# Variants of a minibinder against Bacillales dihydroorotate dehydrogenase

The target was dihydroorotate dehydrogenase from Bacillales.

Target sequence: MASILVVGADHLGNMPEHLADIGFDEVMHMSGRKCQMVRKGIPDKVDAVLVLTDYVNHNLTKAIKQQAKEQEVPIYYAKRSWCSVKKALCACADTCEWLNDRKEALP

Starting minibinder sequence: SARLRLVQLKLLLLFNHAYQQAGSSRELERALRRIIAAFLRANAGDAQVVRALRAFRREVNDPRNDKPALTRHFLRALRGIN

The two are predicted to dock like this:
């Protein structure tokens, strides 16, 4: 099973469903207000950290970045939109390829 | 299979991270080699995974290959294996 830790924002909307569609069976969420979880470190089962840059303070981002480096966990930065997240996680081989598939699901 | 899909996703994440973080083609090449070596050790009992990883390693070791372009090719291939 693949696990991702999303950091930032109060509400993820449909993002957990989209992350599950690409293979993340477990989506963990830390809002920008839960600084105390940073002291415990990133859980060992986490395969990637995704920081939603529009919704997290600078000090939390800096702490998470250092912990990800120390634990050798990949860390990614995106705006909250699925297009931005998809680009961050999957590299920019083609622009928003998955967005075209999703336009039929979002009338 | 579920195991192959899991290996593909984890490899995609690490190759993508290396691509985004490397400051040079040489640094990217070193990161790719480390990732491939770790996955070969972890998946030594899976012949299909080993064959794919050895193919990736051959391409990384070929000095004619532009490493950023090669990495983008790997990422496309890993996404297309569903």
């Amino acid at each position: 099973m693949a696990s991702i830790l999303v950091v930032g924002a109060d509400h993820l909307g449909n993002m957990p469903e989209h992350l599950a569609d690409i293979g993340f069976d477990e989506v963990m969420h830390m809002s920008g207000r839960k600084c105390q979880m940073v002291r415990k470190g990133i859980p060992d089962k986490v395969d990637a950290v995704l920081v939603l840059t529009d919704y997290v303070n600078h000090n939390l981002t800096k702490a998470i970045k250092q912990q990800a480096k120390e634990q050798e966990v990949p860390i990614y930065y995106a705006k909250r939109s699925w297009c931005s997240v998809k680009k961050a996680l999957c590299a920019c081989a083609d622009t928003c390829e998955w967005l075209n598939d999703r336009k039929e699901a979002l009338p | 299979s579920a195991r192959l899909r899991l290996v593909q996703l984890k490899l995609l994440l690490l190759f993508n991270h290396a691509y985004q973080q490397a400051g040079s083609s040489r640094e990217l090449e070193r990161a790719l080699r480390r990732i491939i070596a770790a996955f070969l050790r972890a998946n030594a009992g899976d012949a299909q995974v080993v064959r794919a990883l050895r193919a990736f390693r051959r391409e990384v070791n070929d000095p004619r290959n532009d490493k950023p372009a090669l990495t983008r090719h790997f990422l496309r291939a890993l996404r297309g294996i569903n």

All structures and binding effects described here were predicted by computation rather than measured.

## 1. R76K

Swapped into the starting design, the first template (the best design so far), R76K was predicted to impair binding severely. Binder R76, on helix 4, had no stable target contact, and the lysine variant could not be placed reliably. The contacts did not explain why so conservative a mutation cost so much.

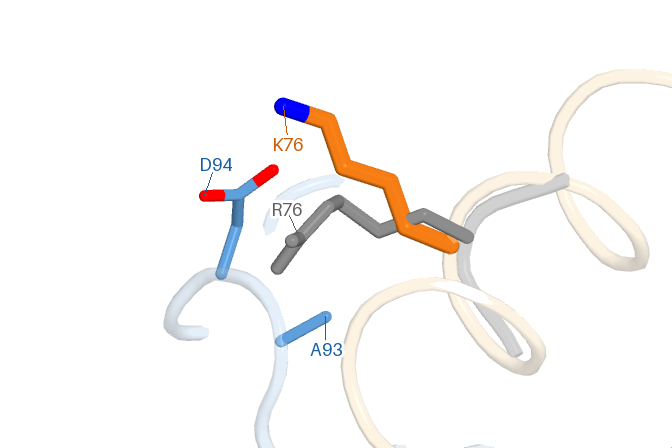
R76K overlaid on the template's pose, with the old side chain in gray, the new one in orange and target A93 and D94 in blue. These views use one predicted model apiece and draw its polar contacts as dashes; some don't hold up in repeat predictions, and the text doesn't count them.

## 2. R76A

Following R76A, the binder was predicted to bind more weakly. Alanine removed the charge and most of the side chain, and no dependable pose emerged. Since lysine had kept the charge and fared worse still, charge alone could not account for the preference, and R76 was retained.

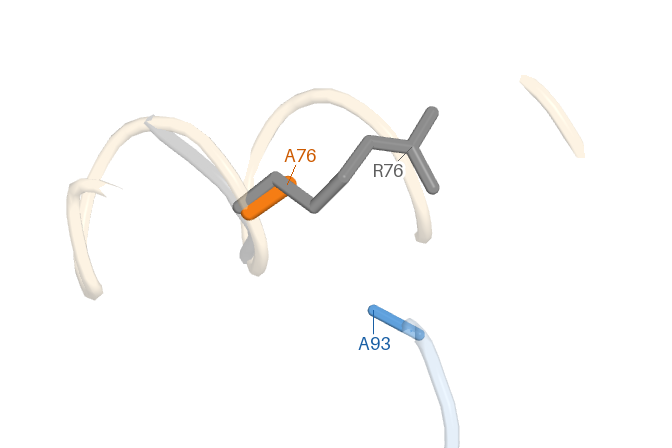
R76A overlaid on the template's pose, beside target A93.

## 3. N16Y

Our model estimated that N16Y diminished binding. Binder N16, on helix 1, had rested against target Y76 and hydrogen-bonded to the backbone of target A88, L89 and A91. The variant's position was uncertain, but a tyrosine ring was probably too bulky to sit so close to the target's main chain.

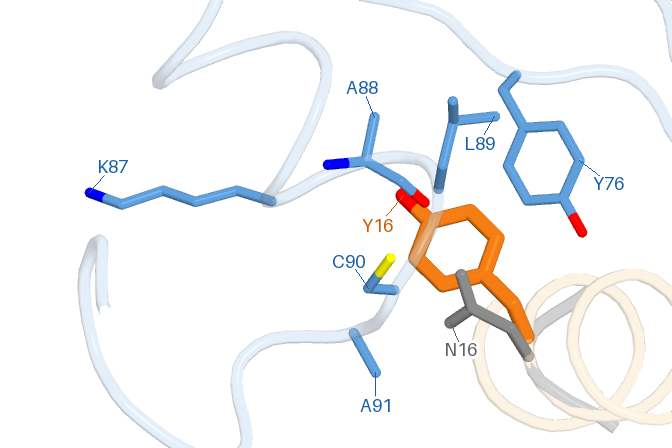
N16Y overlaid on the template's pose, among target Y76 and K87 to A91.

## 4. L13N

Introduced into the template, L13N sharply reduced predicted binding. Binder L13 had nestled against target F24, A48 and Y76, with its backbone hydrogen-bonded to Y76. The variant had no well-defined pose. Asparagine is close to leucine in size, so the likely problem was a polar amide facing a hydrophobic patch.

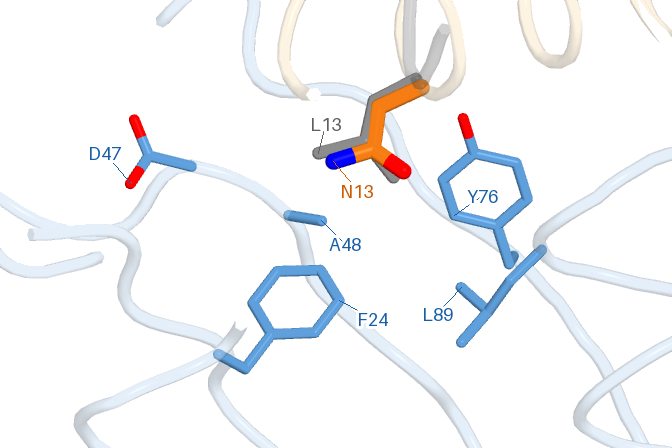
L13N overlaid on the template's pose, facing target F24, A48 and Y76.

## 5. K10N

Following K10N, weaker binding was predicted. Binder K10 had formed a salt bridge with target D47, which the shorter, neutral asparagine could not reproduce. Loss of that charge pair was a plausible cause, although the variant could not be positioned with confidence.

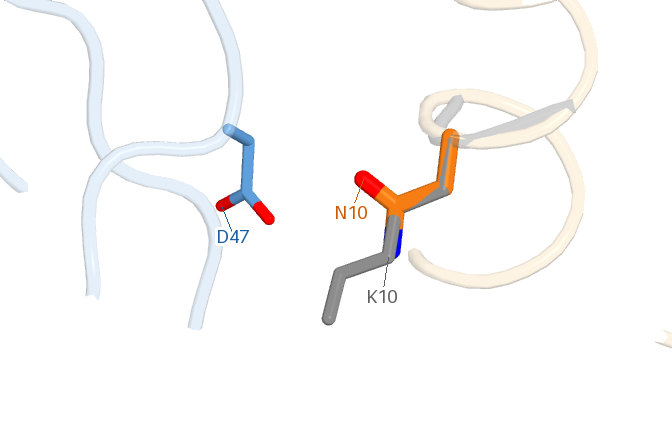
K10N overlaid on the template's pose, opposite target D47.

## 6. K10H

Our model estimated that K10H weakened binding, and it gave no reliable pose. Histidine is shorter than lysine and mostly uncharged at neutral pH, so it was presumably a poor partner for target D47. The starting design remained the template.

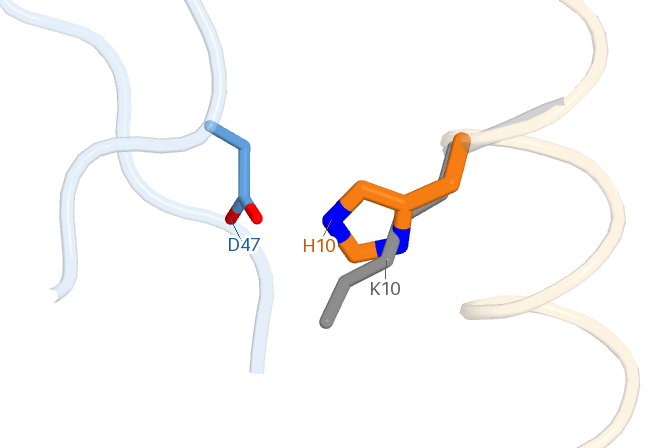
K10H overlaid on the template's pose, opposite target D47.

## 7. L12F

Swapped into the template, L12F boosted predicted binding greatly. Binder L12 had only grazed target C90, whereas F12 packed against T95, W98 and L99 on a target helix. The larger aromatic side chain appeared to cover a hydrophobic surface that leucine had left unused.

The pose also shifted. The backbone of binder R5 gained a hydrogen bond to target R102, binder Q8 met target W98, and binder N16 exchanged its bonds to the backbone of target A88 and L89 for one to T95. Binder R79 lost its packing against target C90. L12F was carried forward.

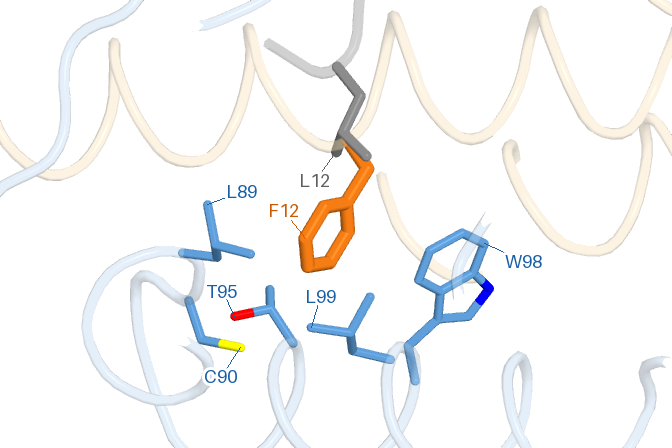
L12F with target C90, T95, W98 and L99.

## 8. L75Y

Following L75Y, the binder was expected to bind more weakly. In the template, L75 on binder helix 4 lay against target D94, T95 and W98, but tyrosine kept only W98. Binder F12 gained contact with target L89, while binder N16 lost its bond to target T95 and binder H17 lost contact with target Y76. The larger ring may have fitted poorly and disturbed helix 1.

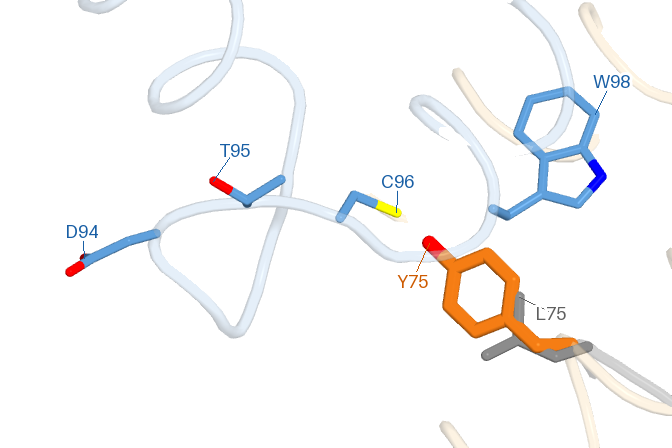
L75Y with target D94, T95, C96 and W98.

## 9. L9Q+K10M+Y19R+R79L

Our model estimated that L9Q+K10M+Y19R+R79L diminished binding drastically, with no credible pose remaining. Binder L9 had covered target G23 and F24, K10 had paired with target D47, Y19 had leaned on target A91, and R79 had just brushed target W98. Lost hydrophobic packing and a lost salt bridge were both plausible causes, but their effects could not be separated.

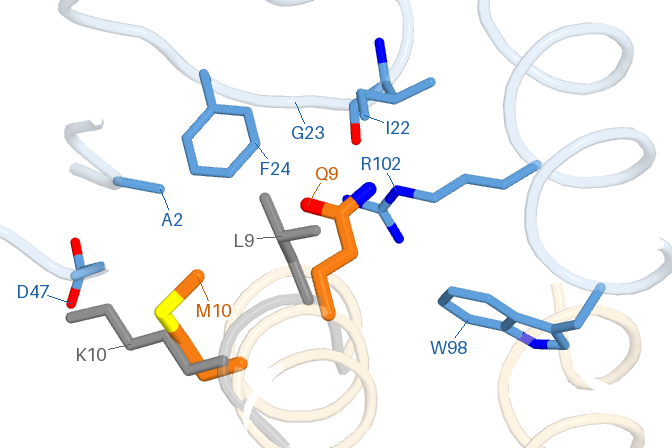
L9Q and K10M overlaid on the template's pose, near target G23, F24 and D47.

## 10. N16S

Placed in the template, N16S improved predicted binding. Binder N16 had contacted target C90, A91 and T95, hydrogen-bonding to T95 and the A91 backbone. Serine kept the C90 contact and the A91 bond, gave up T95 and bonded to the backbone of target L89. Binder F12 also gained contact with target C90. A small hydroxyl side chain seemed to suit this loop, consistent with the earlier penalty for tyrosine. The template now carried L12F+N16S.

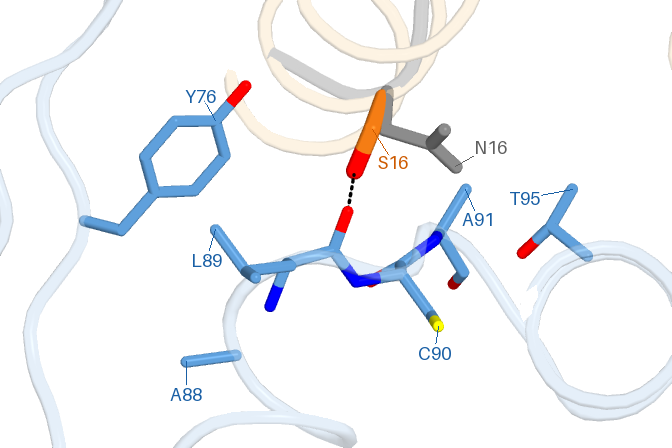
N16S with target L89, C90, A91 and T95.

## 11. K10Y+Q20V+T71L+R79Y

Following K10Y+Q20V+T71L+R79Y, predicted binding was far weaker and the pose was unresolved. Tyrosine could not replace the salt bridge from binder K10 to target D47, nor valine the hydrogen bonds from binder Q20 to the backbone of target A88 and C90. Binder T71 had only skimmed target C92, D94 and T95, and R79 had rested on target W98. The polar losses may have mattered, though no mutation was isolated.

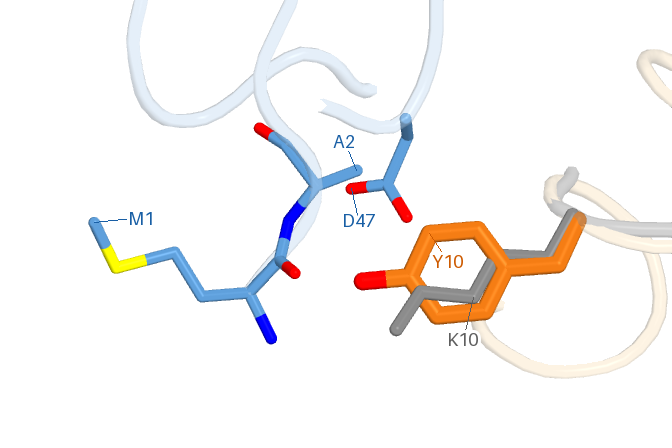
K10Y overlaid on the template's pose, near target M1, A2 and D47.

## 12. L9R

Our model estimated that L9R greatly diminished binding. Binder L9 had lain across target G23 and F24, and the arginine variant found no settled position. A glycine and a phenylalanine ring offer a largely nonpolar surface, which probably did little to offset the cost of burying a charge.

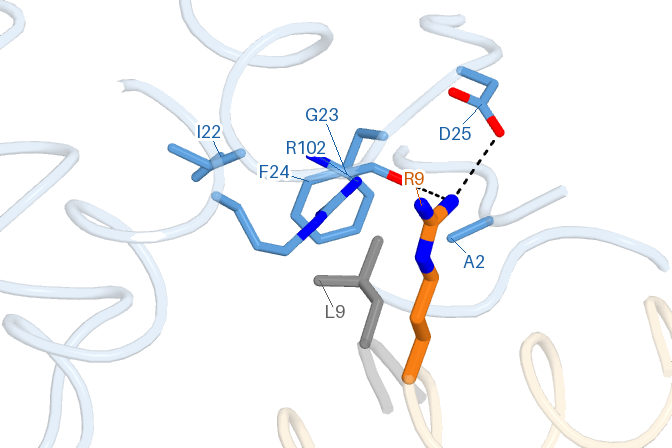
L9R with target I22, G23, F24 and D25.

## 13. R5E+L13K+F15I+Y19W

Swapped into the template, R5E+L13K+F15I+Y19W was predicted to impair binding severely, and the complex could not be modelled reliably. Binder R5 had contacted target R102 and L106, while F15 and Y19 had both touched target A91. Lysine at binder position 13 would put a charge against target F24, A48 and Y76, where asparagine had already fared badly. That made it a suspect, without clearing the other mutations.

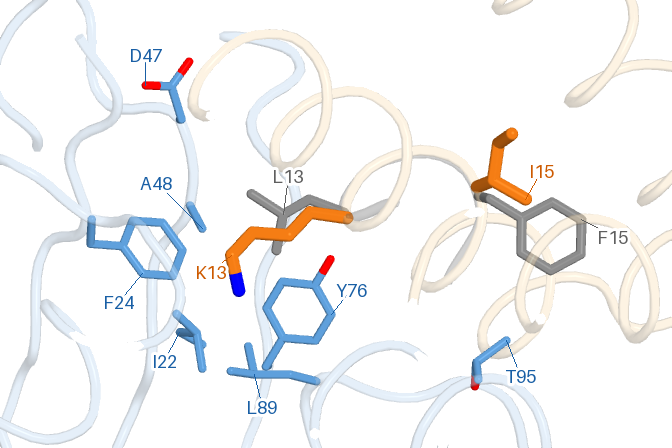
L13K and F15I overlaid on the template's pose, near target F24, A48, Y76 and T95.

## 14. K10E+F12K+Q20R+R79V

Following K10E+F12K+Q20R+R79V, the binder was predicted to bind far more weakly, and in a different pose. Binder K12 left the hydrophobic surface that F12 had covered, touching target A2 and taking over the salt bridge to D47, while E10 lay only loosely against target C92 and T95. Binder R20 bonded to the backbone of target A20 instead of A88 and C90, and V79 had no lasting contact. The new interactions apparently did not make up for those abandoned.

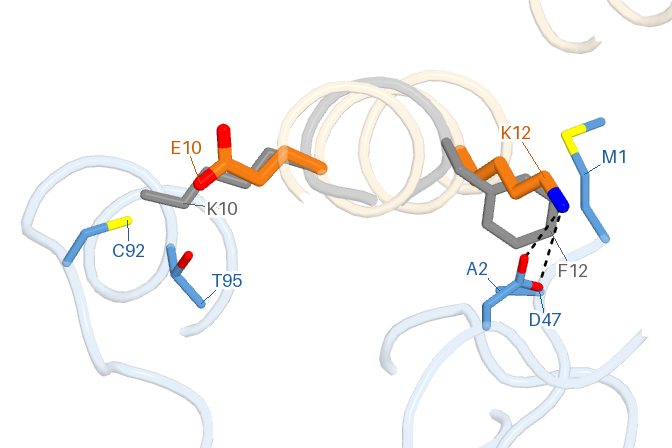
F12K and K10E, with the old binder overlaid on the new pose, near target A2, D47, C92 and T95.

## 15. L14H

Our model estimated that L14H left binding essentially unchanged. Both leucine and histidine at binder position 14 rested against target P74, although binder S16 lost its contact with target C90. The site seemed to accept either an aliphatic chain or a polar ring. The template stayed at L12F+N16S.

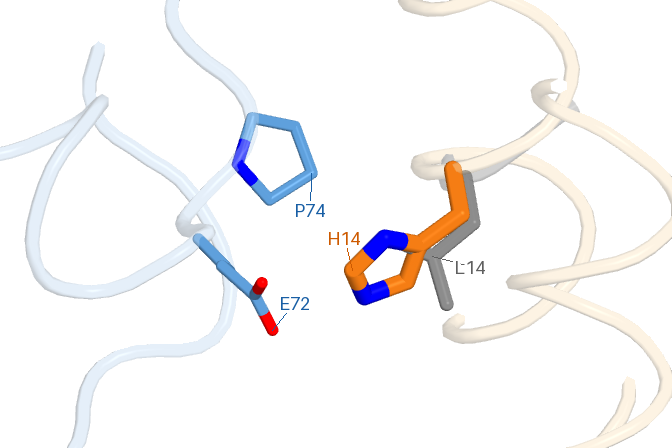
L14H with target E72 and P74.

## 16. R5Y+L6I+L9E+L13R

Introduced together, R5Y+L6I+L9E+L13R lowered predicted binding steeply and left the pose undetermined. Binder R5 had met target R102 and L106, and L6 had touched target M1 and A2. Binder L9 and L13, which both contacted target F24, became charged. This probably disrupted hydrophobic packing, as earlier single mutations at those positions suggested, but individual contributions were unknown.

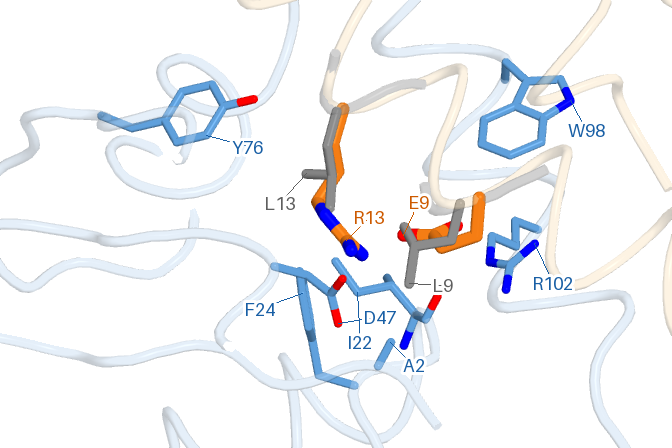
L13R and L9E overlaid on the template's pose, near target I22, F24, D47 and Y76.

## 17. L6A+L14H+E29A+A38R

Following L6A+L14H+E29A+A38R, the binder was predicted to bind more strongly. Binder A6 kept contact with target M1 but not A2, and H14 stayed against target P74. On binder helix 2, position 29 had no stable target contact before or after, whereas R38 made a new hydrogen bond to the backbone of target E72. Binder K10 gained a bond to the backbone of target M1, while F12 and S16 lost contact with target C90, and H17 with target Y76.

The new hydrogen bonds may have contributed, and L14H alone had been neutral, but no single mutation could be credited. All four were carried forward.

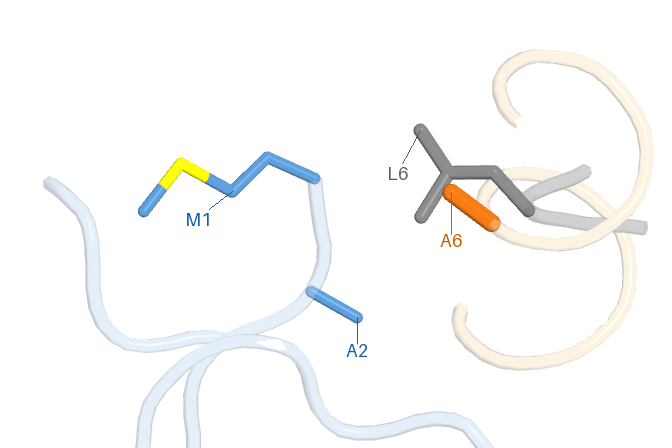
L6A with target M1 and A2.

## 18. L13K

Our model estimated that L13K diminished binding severely. Binder L13 had still been seated against target F24, A48 and Y76, and the lysine variant yielded no trustworthy pose. Together with L13N, this suggested that the patch disfavored polar side chains whether charged or neutral. Leucine was retained.

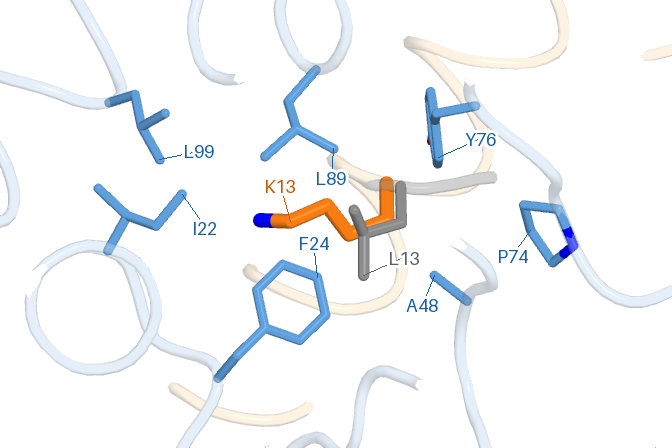
L13K with target F24, A48, Y76 and L89.

## Final design and preferences of the target

The best design came from round 17 and carried L6A+L12F+L14H+N16S+E29A+A38R. It was predicted to bind far better than the starting design.

Final sequence: SARLRAVQLKLFLHFSHAYQQAGSSRELARALRRIIARFLRANAGDAQVVRALRAFRREVNDPRNDKPALTRHFLRALRGIN

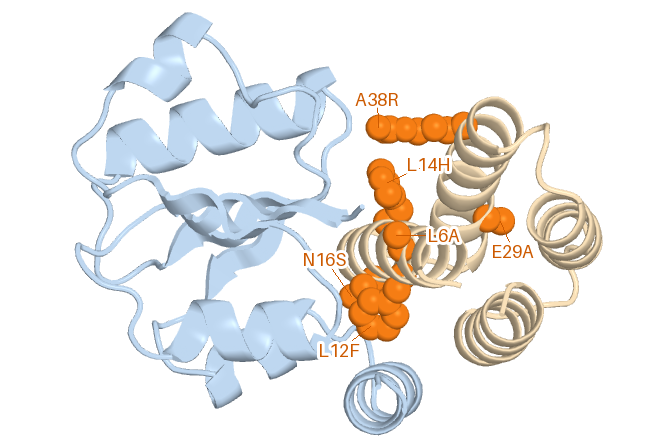
The whole final complex, with the target in pale blue, the binder in pale orange and side chains that differ from the start as orange spheres.

The predictions favored an interface carried by binder helix 1 and centered on hydrophobic side chains: leucine at position 9 against target G23 and F24, phenylalanine at 12 against target T95, W98 and L99, and leucine at 13 against target F24, A48 and Y76. Around that center they favored lysine at 10, paired with target D47, and a small hydrogen-bonding serine at 16, facing the backbone of target L89 and A91. Binder Q20 and R38 also bonded to the target backbone, although neither was tested alone. On helix 4, leucine was preferred to tyrosine at 75, beside target W98, and arginine was preferred at 76 for reasons the contacts did not reveal. Position 14 accepted leucine or histidine.

The predictions argued against polar or charged residues at binder positions 9 and 13, removal of the positive charge at 10, and a bulky ring at 16 or 75.